Scientist: What is the target?

Colleague: It is the copper chaperone PCu(A)C from Alteromonadaceae, possibly just one domain of it. The site consists of several strands and neighboring loops, with methionines, histidines, prolines and charged side chains.

Scientist: The target sequence is: MKKIWLVMLLSSFGVNAHVLFNNTQIRALPPGVPNTAAYFEVTNDTDTAITFVSGEADFAKRVEIHTHEQSGDMMQMRKLDSITVNAHETLVFQPGGLHVMLLGLTGSVKPGEHRQVTLISATGNRYSFTAVAVKPGETMSMHSHQH

The starting design, a 94-residue minibinder, is: GPEGVVRFRNKNGKTATVDVSGFEELLEEAESEADLLEIFFTLFRQLVTALDDRPDTEIYTSPADFLEKFAAAVTNPEARKKIRSLLDYLESNQ

Predicted starting complex, target first:
Amino acid sequence: MKKIWLVMLLSSFGVNAHVLFNNTQIRALPPGVPNTAAYFEVTNDTDTAITFVSGEADFAKRVEIHTHEQSGDMMQMRKLDSITVNAHETLVFQPGGLHVMLLGLTGSVKPGEHRQVTLISATGNRYSFTAVAVKPGETMSMHSHQH
Amino acid sequence: GPEGVVRFRNKNGKTATVDVSGFEELLEEAESEADLLEIFFTLFRQLVTALDDRPDTEIYTSPADFLEKFAAAVTNPEARKKIRSLLDYLESNQ
């Protein structure tokens, strides 16, 4: 009985999420716009690097990992084949930088709606998060401490 | 024009059109340069997607050229003013 309790306590710590998504947002854009983006912070709270290579979402035909880059007076956007989050690292996806591109939307994404996005690692593991839809320039904080 | 559609041609002669008509309201509501920049990046993503016939192809454009064409296409005076404000902001940061 005491040994079972110790195992259950250790298992409880081991059941906690090892990959955390925070401040998850998706952009609510005008009707008919065929693509949108998701932004978030992802923390790899494991001892092993995680390399994301693709994604899925039920409301989009394709999910891709992209970055914005500026070179002199030219602007570009580039698809990444992969992105690695090292052990105990936090990686930020934000406007003007890294983002998850949701291509070929099958319907509109309206402000206040919740949408699930899944990232898929190089080892085939699936990591899902729920993002709240917000218009560009609106801020929603998961860390709000008001009432 | 009155269609709210902007036509672009890249350095390789490929053309695309971007429907910007739905973004005039977002521009009117934008209160800061950060909001305007996000709207610019959103429109730039639409352009890159429309011009890219291969997923890995990089697309280059001058932000000023893009924004001037965008300003010419919108009919809403407040949206046009916001685009010109963004142009001034970007030029001051070069």

What kind of evidence do we have?

Colleague: Every structure and outcome here is computed, and none is measured in a laboratory. Each step edits the binder and is compared with the template, the best design up to that point.

Scientist: We begin with p.Leu26Ile. In the binder's first helix, Leu26 rests against target Pro30, Lys135 and Pro136.

Colleague: It ranks about level with the template, which stays. Isoleucine keeps the prolines but loses Lys135, and binder Glu58 and Tyr60 also shed contacts. Either hydrophobic shape seems adequate here.

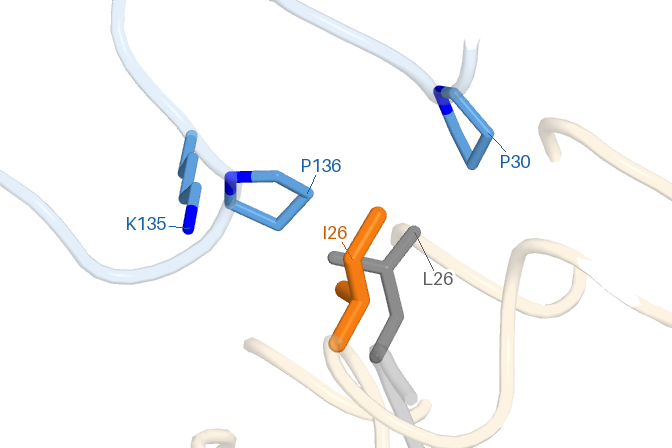
The p.Leu26Ile edit beside Pro30, Lys135 and Pro136, with the old side chain gray, the new one orange and target residues blue. Only one of the repeated predictions is pictured each time, with dashes for its possible hydrogen bonds; the discussion ignores those that don't recur across predictions.

Scientist: What about p.Pro63Leu? Pro63, in the third helix, only grazes target Asp73 and Met75.

Colleague: It scores below the template and is dropped. No reliable binding arrangement emerges, so the contacts cannot explain why.

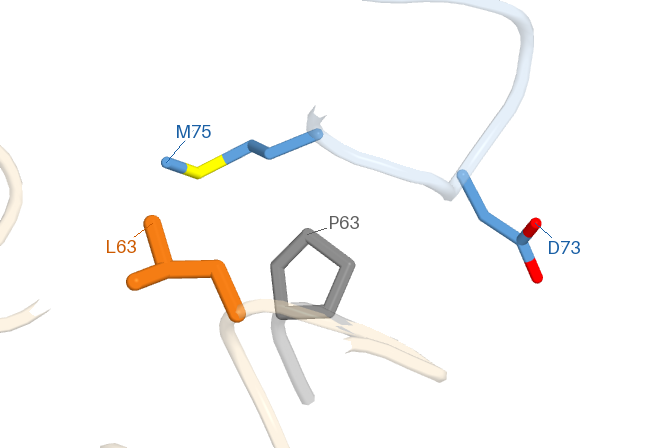
The p.Pro63Leu edit near target Asp73 and Met75.

Scientist: And p.Gly22Pro + p.Phe23Leu, in the first helix? Gly22 brushes target Pro30, while Phe23 lies against Pro30 and Val33.

Colleague: The predicted effect is neutral, and neither is kept. Pro22 skims target Pro30, Pro31 and Val33, and Leu23 retains phenylalanine's partners. That patch may need a nonpolar surface more than an aromatic ring.

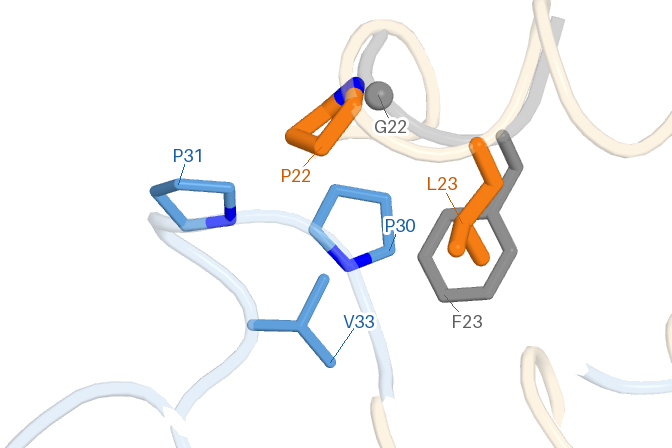
The p.Gly22Pro + p.Phe23Leu edits with target Pro30, Pro31 and Val33.

Scientist: Take p.Glu38Thr, in the second helix. Glu38 forms a salt bridge with target Arg27, lies along Pro95 and Pro136, and hydrogen-bonds to the backbone of Gly137.

Colleague: It ranks far worse and is discarded, with no dependable placement on the target. Threonine is short and uncharged, so it probably cannot replace the carboxylate's grip on Arg27.

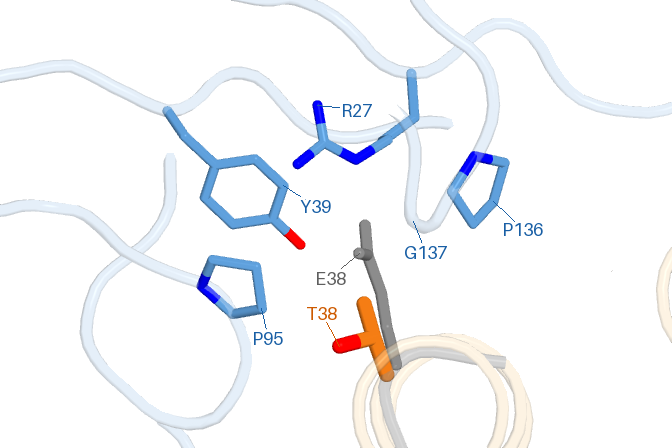
The p.Glu38Thr variant laid onto the template's pose, with target Arg27, Pro95, Pro136 and Gly137.

Scientist: How does p.Glu58His + p.Ile59Phe + p.Ser62Tyr fare? Glu58, in a loop, meets target Arg78. In the following strand, Ile59 lightly touches target Met75 through Met77, and Ser62 grazes Met74.

Colleague: It scores about the same, so the template stands. His58 makes a backbone hydrogen bond with target Lys79, Phe59 leans on Gln76 and Arg78, and Tyr62 covers Met74. Losses elsewhere, including binder Tyr60's hydrogen bond to target Gln76, may offset those gains.

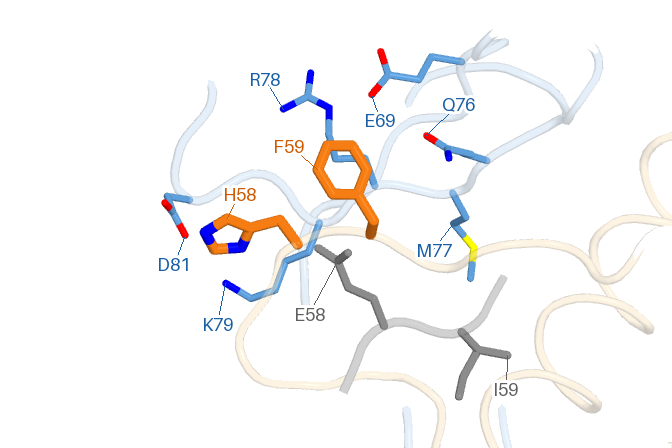
The p.Glu58His + p.Ile59Phe edits near target Gln76, Arg78 and Lys79, with the old binder laid onto the new pose.

Scientist: Consider p.Thr61Val + p.Pro63Lys. Thr61, in that strand, pairs backbone to backbone with target Met75, and Pro63 has its faint contact with Asp73 and Met75.

Colleague: This outperforms the template in silico and replaces it. Val61 preserves the pairing. Lys63 hydrogen-bonds to target Gln70, makes a backbone bond with Asp73, and lies against Asp73 and Met75. Removing proline frees a backbone NH, but leucine does that too and fares worse. Lysine's long, polar side chain or valine's preference for strands may matter, though the two edits cannot be separated.

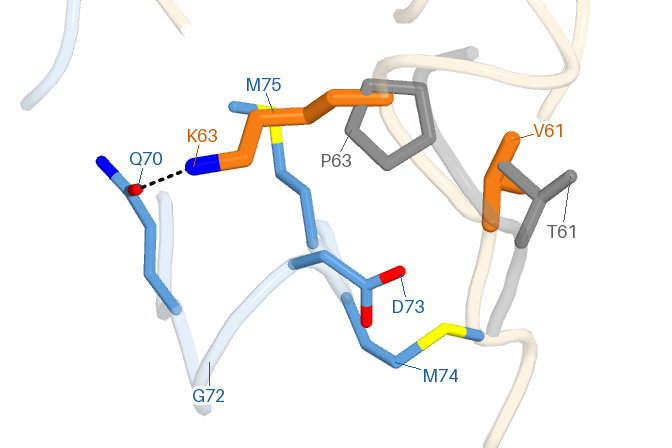
The p.Thr61Val + p.Pro63Lys edits with target Gln70, Asp73 and Met75.

Scientist: What happens with p.Arg45Ile? In the second helix, Arg45 now lies against target Ala37, Met77 and Met101.

Colleague: It is predicted to bind more tightly and becomes the template. Ile45 keeps the methionines, while binder Gln46 and Thr49 settle against target Asn35. A hydrophobic side chain probably suits this methionine-rich surface better than a charge that is costly to bury.

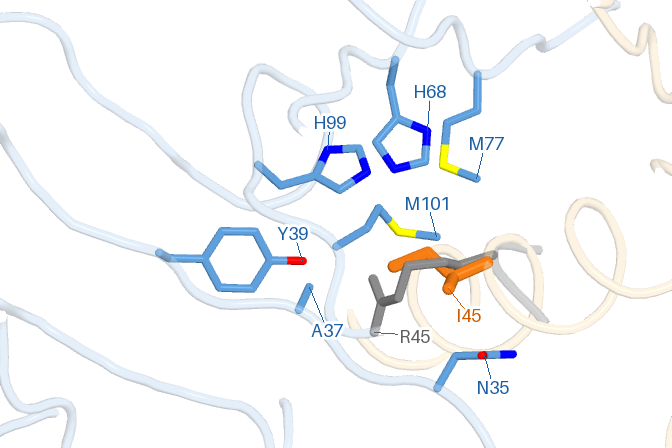
The p.Arg45Ile edit among target Ala37, Met77 and Met101.

Scientist: And p.Leu26Tyr + p.Thr57Asp? Leu26 still meets target Pro30, Lys135 and Pro136. Thr57, in a loop, has no lasting partner.

Colleague: The ranking hardly moves, and both are left out. Tyr26 has leucine's partners, and Asp57 finds none. Binder Glu25 gains a salt bridge with target Lys135, while binder Gln46 loses a hydrogen bond to target Asn35. Position 26 appears tolerant of size.

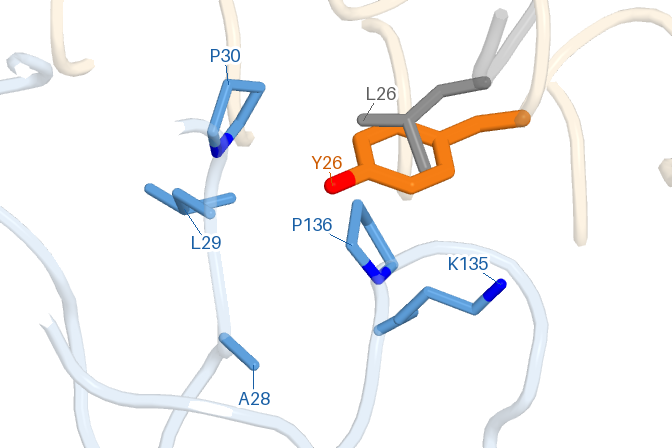
The p.Leu26Tyr edit beside target Pro30, Lys135 and Pro136.

Scientist: What of p.Glu29Lys? Glu29, in the first helix, forms a salt bridge with target Lys135.

Colleague: It scores on a par with the template and is not adopted. Lys29 puts a positive charge near Lys135 with no evident penalty. Perhaps water screens the pair, leaving the original bridge worth little.

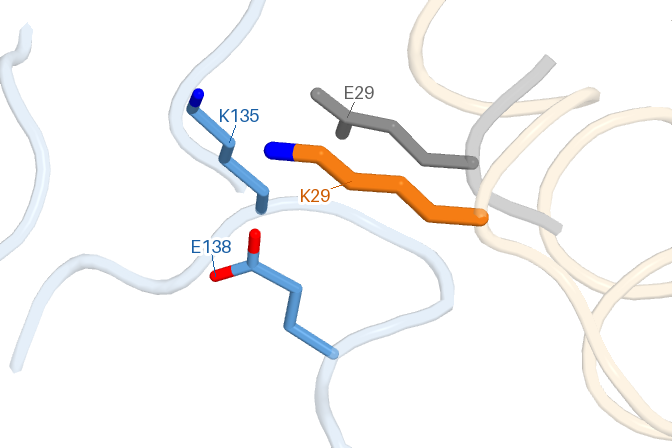
The p.Glu29Lys edit near target Lys135 and Glu138.

Scientist: Then p.Phe41Tyr, in the second helix. Phe41 sits against target His68, Met75, Pro95 and Gly96.

Colleague: The predicted effect is negligible, so phenylalanine stays. Tyrosine gains a hydrogen bond to target Gln70 and loses the His68 contact, possibly an even trade.

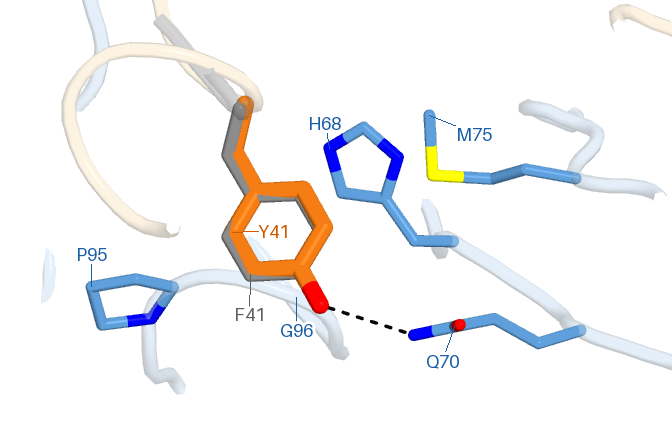
The p.Phe41Tyr edit with target His68, Gln70, Met75, Pro95 and Gly96.

Scientist: How about p.Phe23Arg? Phe23 covers target Pro30 and Val33.

Colleague: It underperforms by a wide margin in silico and is rejected. Arg23 only brushes Val33, and binder Gln46 lets go of target Asn35. Since the leucine variant holds level, the likely problem is trading nonpolar cover for a charge.

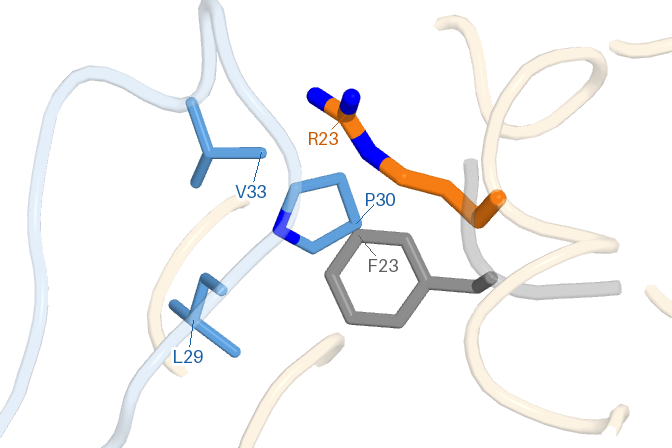
The p.Phe23Arg edit near target Leu29, Pro30 and Val33.

Scientist: And p.Ile39Val + p.Glu58Arg? Ile39, in the second helix, grazes target Pro136, and Glu58 now only skims Gln76 and Arg78.

Colleague: They rank much the same, leaving the template unchanged. Val39 still grazes Pro136, and Arg58 just reaches Gln76. Such marginal contacts probably contribute little either way.

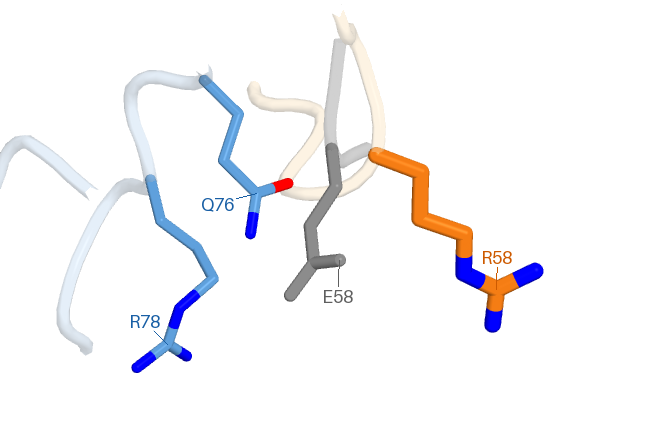
The p.Glu58Arg edit near target Gln76 and Arg78.

Scientist: Take p.Thr42Gln + p.Glu58Thr + p.Ile59Val. Thr42, in the second helix, touches target Leu29. Glu58 skims Gln76 and Arg78, and Ile59 skims Met75 through Met77.

Colleague: The predicted effect is positive, and all three enter the template. Gln42 spans target Arg27, Leu29 and Pro136 and hydrogen-bonds to Tyr39. Thr58 rests on target Gln76, while Val59 remains marginal. Glutamine's longer reach and polar tip are a plausible cause, but no variant isolates it.

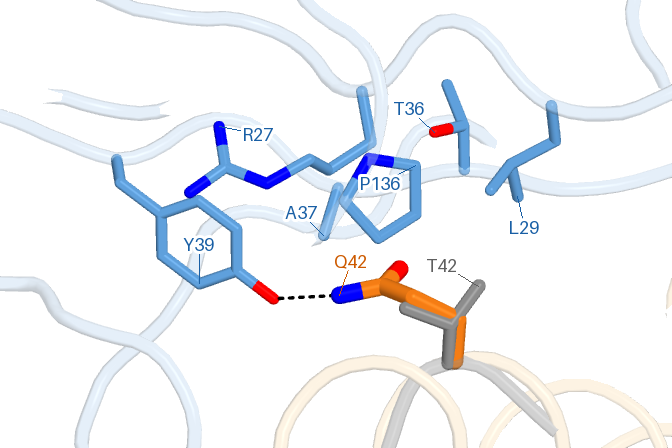
The p.Thr42Gln edit with target Arg27, Leu29, Tyr39 and Pro136.

Scientist: What does p.Thr49Gln do? Thr49, farther along that helix, touches and hydrogen-bonds to target Asn35.

Colleague: It scores level and is not retained. Gln49 reaches Asn35, Met101 and Leu103 but gives up the hydrogen bond, so the changes may cancel.

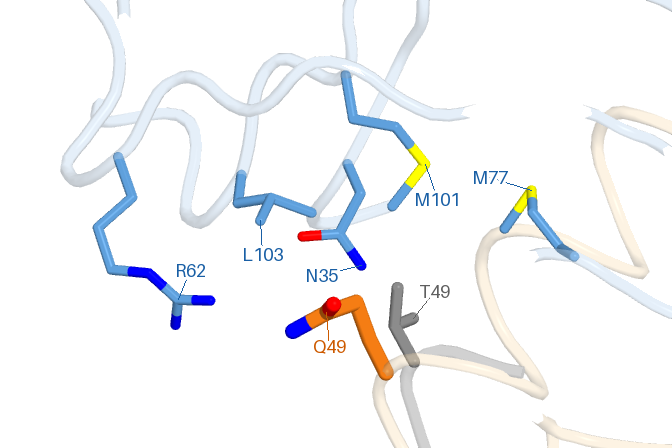
The p.Thr49Gln edit near target Asn35, Met101 and Leu103.

Scientist: And p.Thr57Asp alone? Thr57 now faintly touches target Met77.

Colleague: The ranking is essentially unchanged, and threonine remains. Asp57 has no persistent partner, so its charge seems to add nothing.

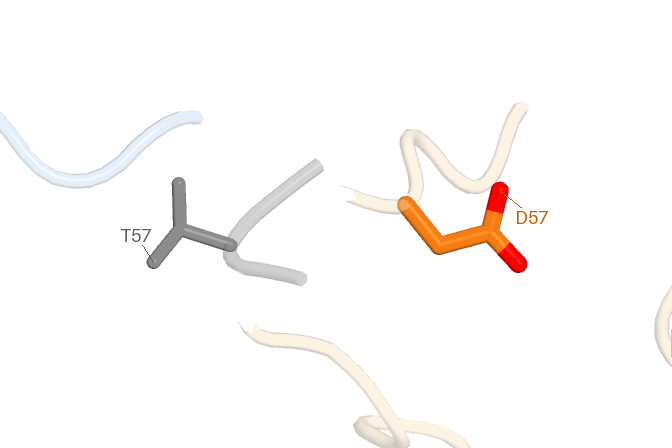
The p.Thr57Asp edit, with the old binder laid onto the new pose and no target residue near enough to draw.

Scientist: What about p.Val48Ala? Val48, in the second helix, presses against target Met77.

Colleague: It scores above the template and takes its place. Alanine still touches Met77. Binder Arg54 gains a salt bridge with target Glu64, Thr57 bonds to the backbone of target Lys79, and Val59 pairs its backbone with Met77, although binder Thr49 leaves Asn35. The smaller side chain may let the binder's loop and strand settle closer.

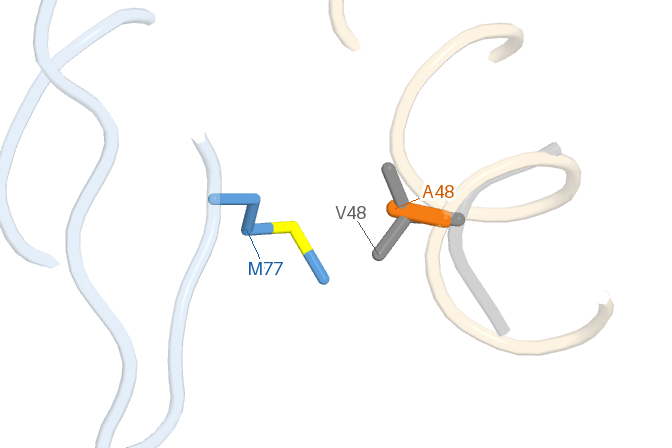
The p.Val48Ala edit beside target Met77.

Scientist: Consider p.Ile45Leu + p.Leu90His. Ile45 now rests on target Met101, and Leu90, in the fourth helix, makes no lasting contact.

Colleague: The pair ranks better and is carried forward. Leu45 touches target His99 as well as Met101, and His90 meets and hydrogen-bonds to Asp73. Some contacts go, including binder Lys63's bond to target Gln70. Leucine may fit the hydrophobic patch better, or histidine may supply a useful polar partner, and the credit cannot be divided.

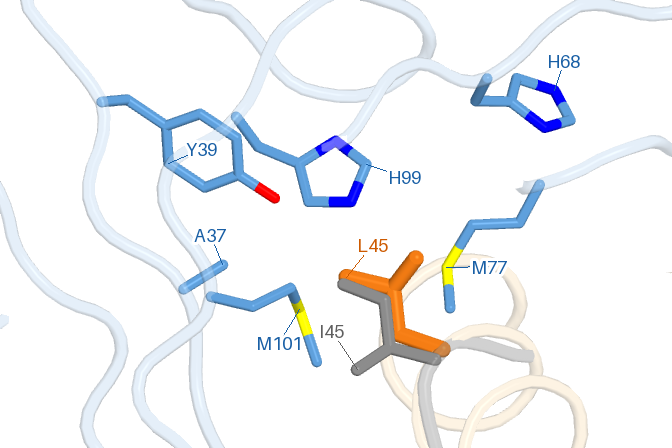
The p.Ile45Leu edit among target Met77, His99 and Met101.

Scientist: And p.Glu38Arg + p.Ser62Thr + p.Tyr89Glu? Glu38 holds target Arg27, Pro95, Pro136 and Gly137. Ser62 now hydrogen-bonds to target Asp73, and Tyr89, in the fourth helix, has no regular partner.

Colleague: This is predicted to bind far more weakly, and the template stays. Arg38 touches target Pro136 and bonds to Thr139, but sets its positive charge beside Arg27. Thr62 loses the Asp73 bond, and Glu89 stays clear of the target. Charge reversal is the likeliest cause, given the result with p.Glu38Thr, though the other edits may contribute.

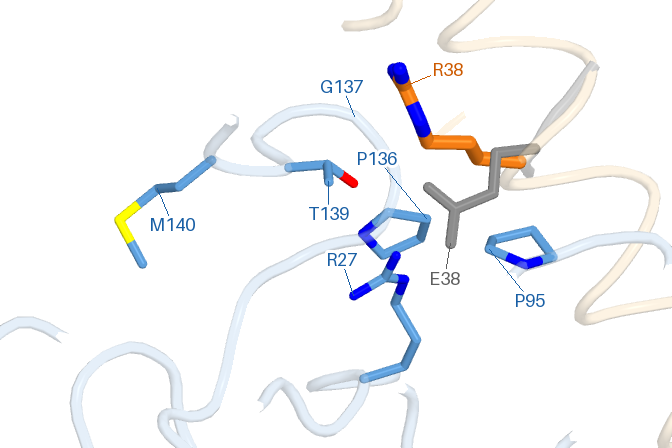
The p.Glu38Arg edit with target Arg27, Pro136 and Thr139.

Scientist: Which design is best overall?

Colleague: The current template, which ranks far better than the start and has a confidently predicted interface. It carries p.Thr42Gln + p.Arg45Leu + p.Val48Ala + p.Glu58Thr + p.Ile59Val + p.Thr61Val + p.Pro63Lys + p.Leu90His.

Its sequence is: GPEGVVRFRNKNGKTATVDVSGFEELLEEAESEADLLEIFFQLFLQLATALDDRPDTTVYVSKADFLEKFAAAVTNPEARKKIRSLLDYHESNQ

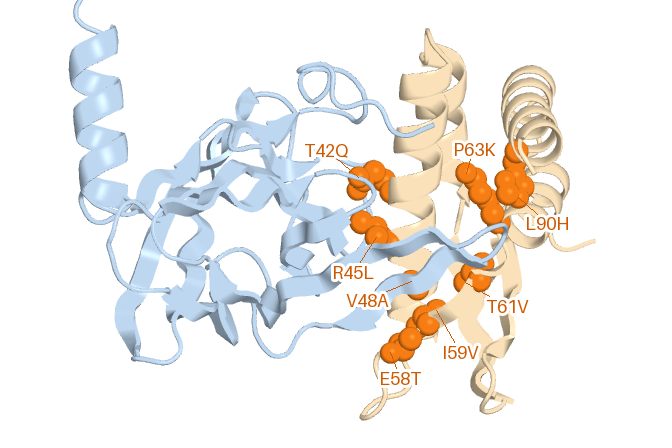
The final complex, with the target pale blue, the binder pale orange and side chains that differ from the start as orange spheres.

Scientist: So what does this target want from a binder?

Colleague: The predictions favor a second helix with glutamate at 38 facing target Arg27, a hydrophobic residue at 45 against Met101, and a small one at 48 over Met77. Aromatic residues at 41 and 44 cover the area around target His68, though 44 is never varied. In the first helix, 23 should stay nonpolar against target Pro30 and Val33. Alongside these, binder residues 59, 61 and 63 make backbone bonds with target Met77, Met75 and Asp73.

Glutamine at 42, lysine at 63 and histidine at 90 all come in favored combinations, so their individual worth is less certain. Binder positions 26, 29, 49 and 57 tolerate the substitutions tried, and extra contacts alone do not ensure a better ranking. The predictions argue against losing the acid at 38, placing arginine at 23 or 45, and putting leucine at 63.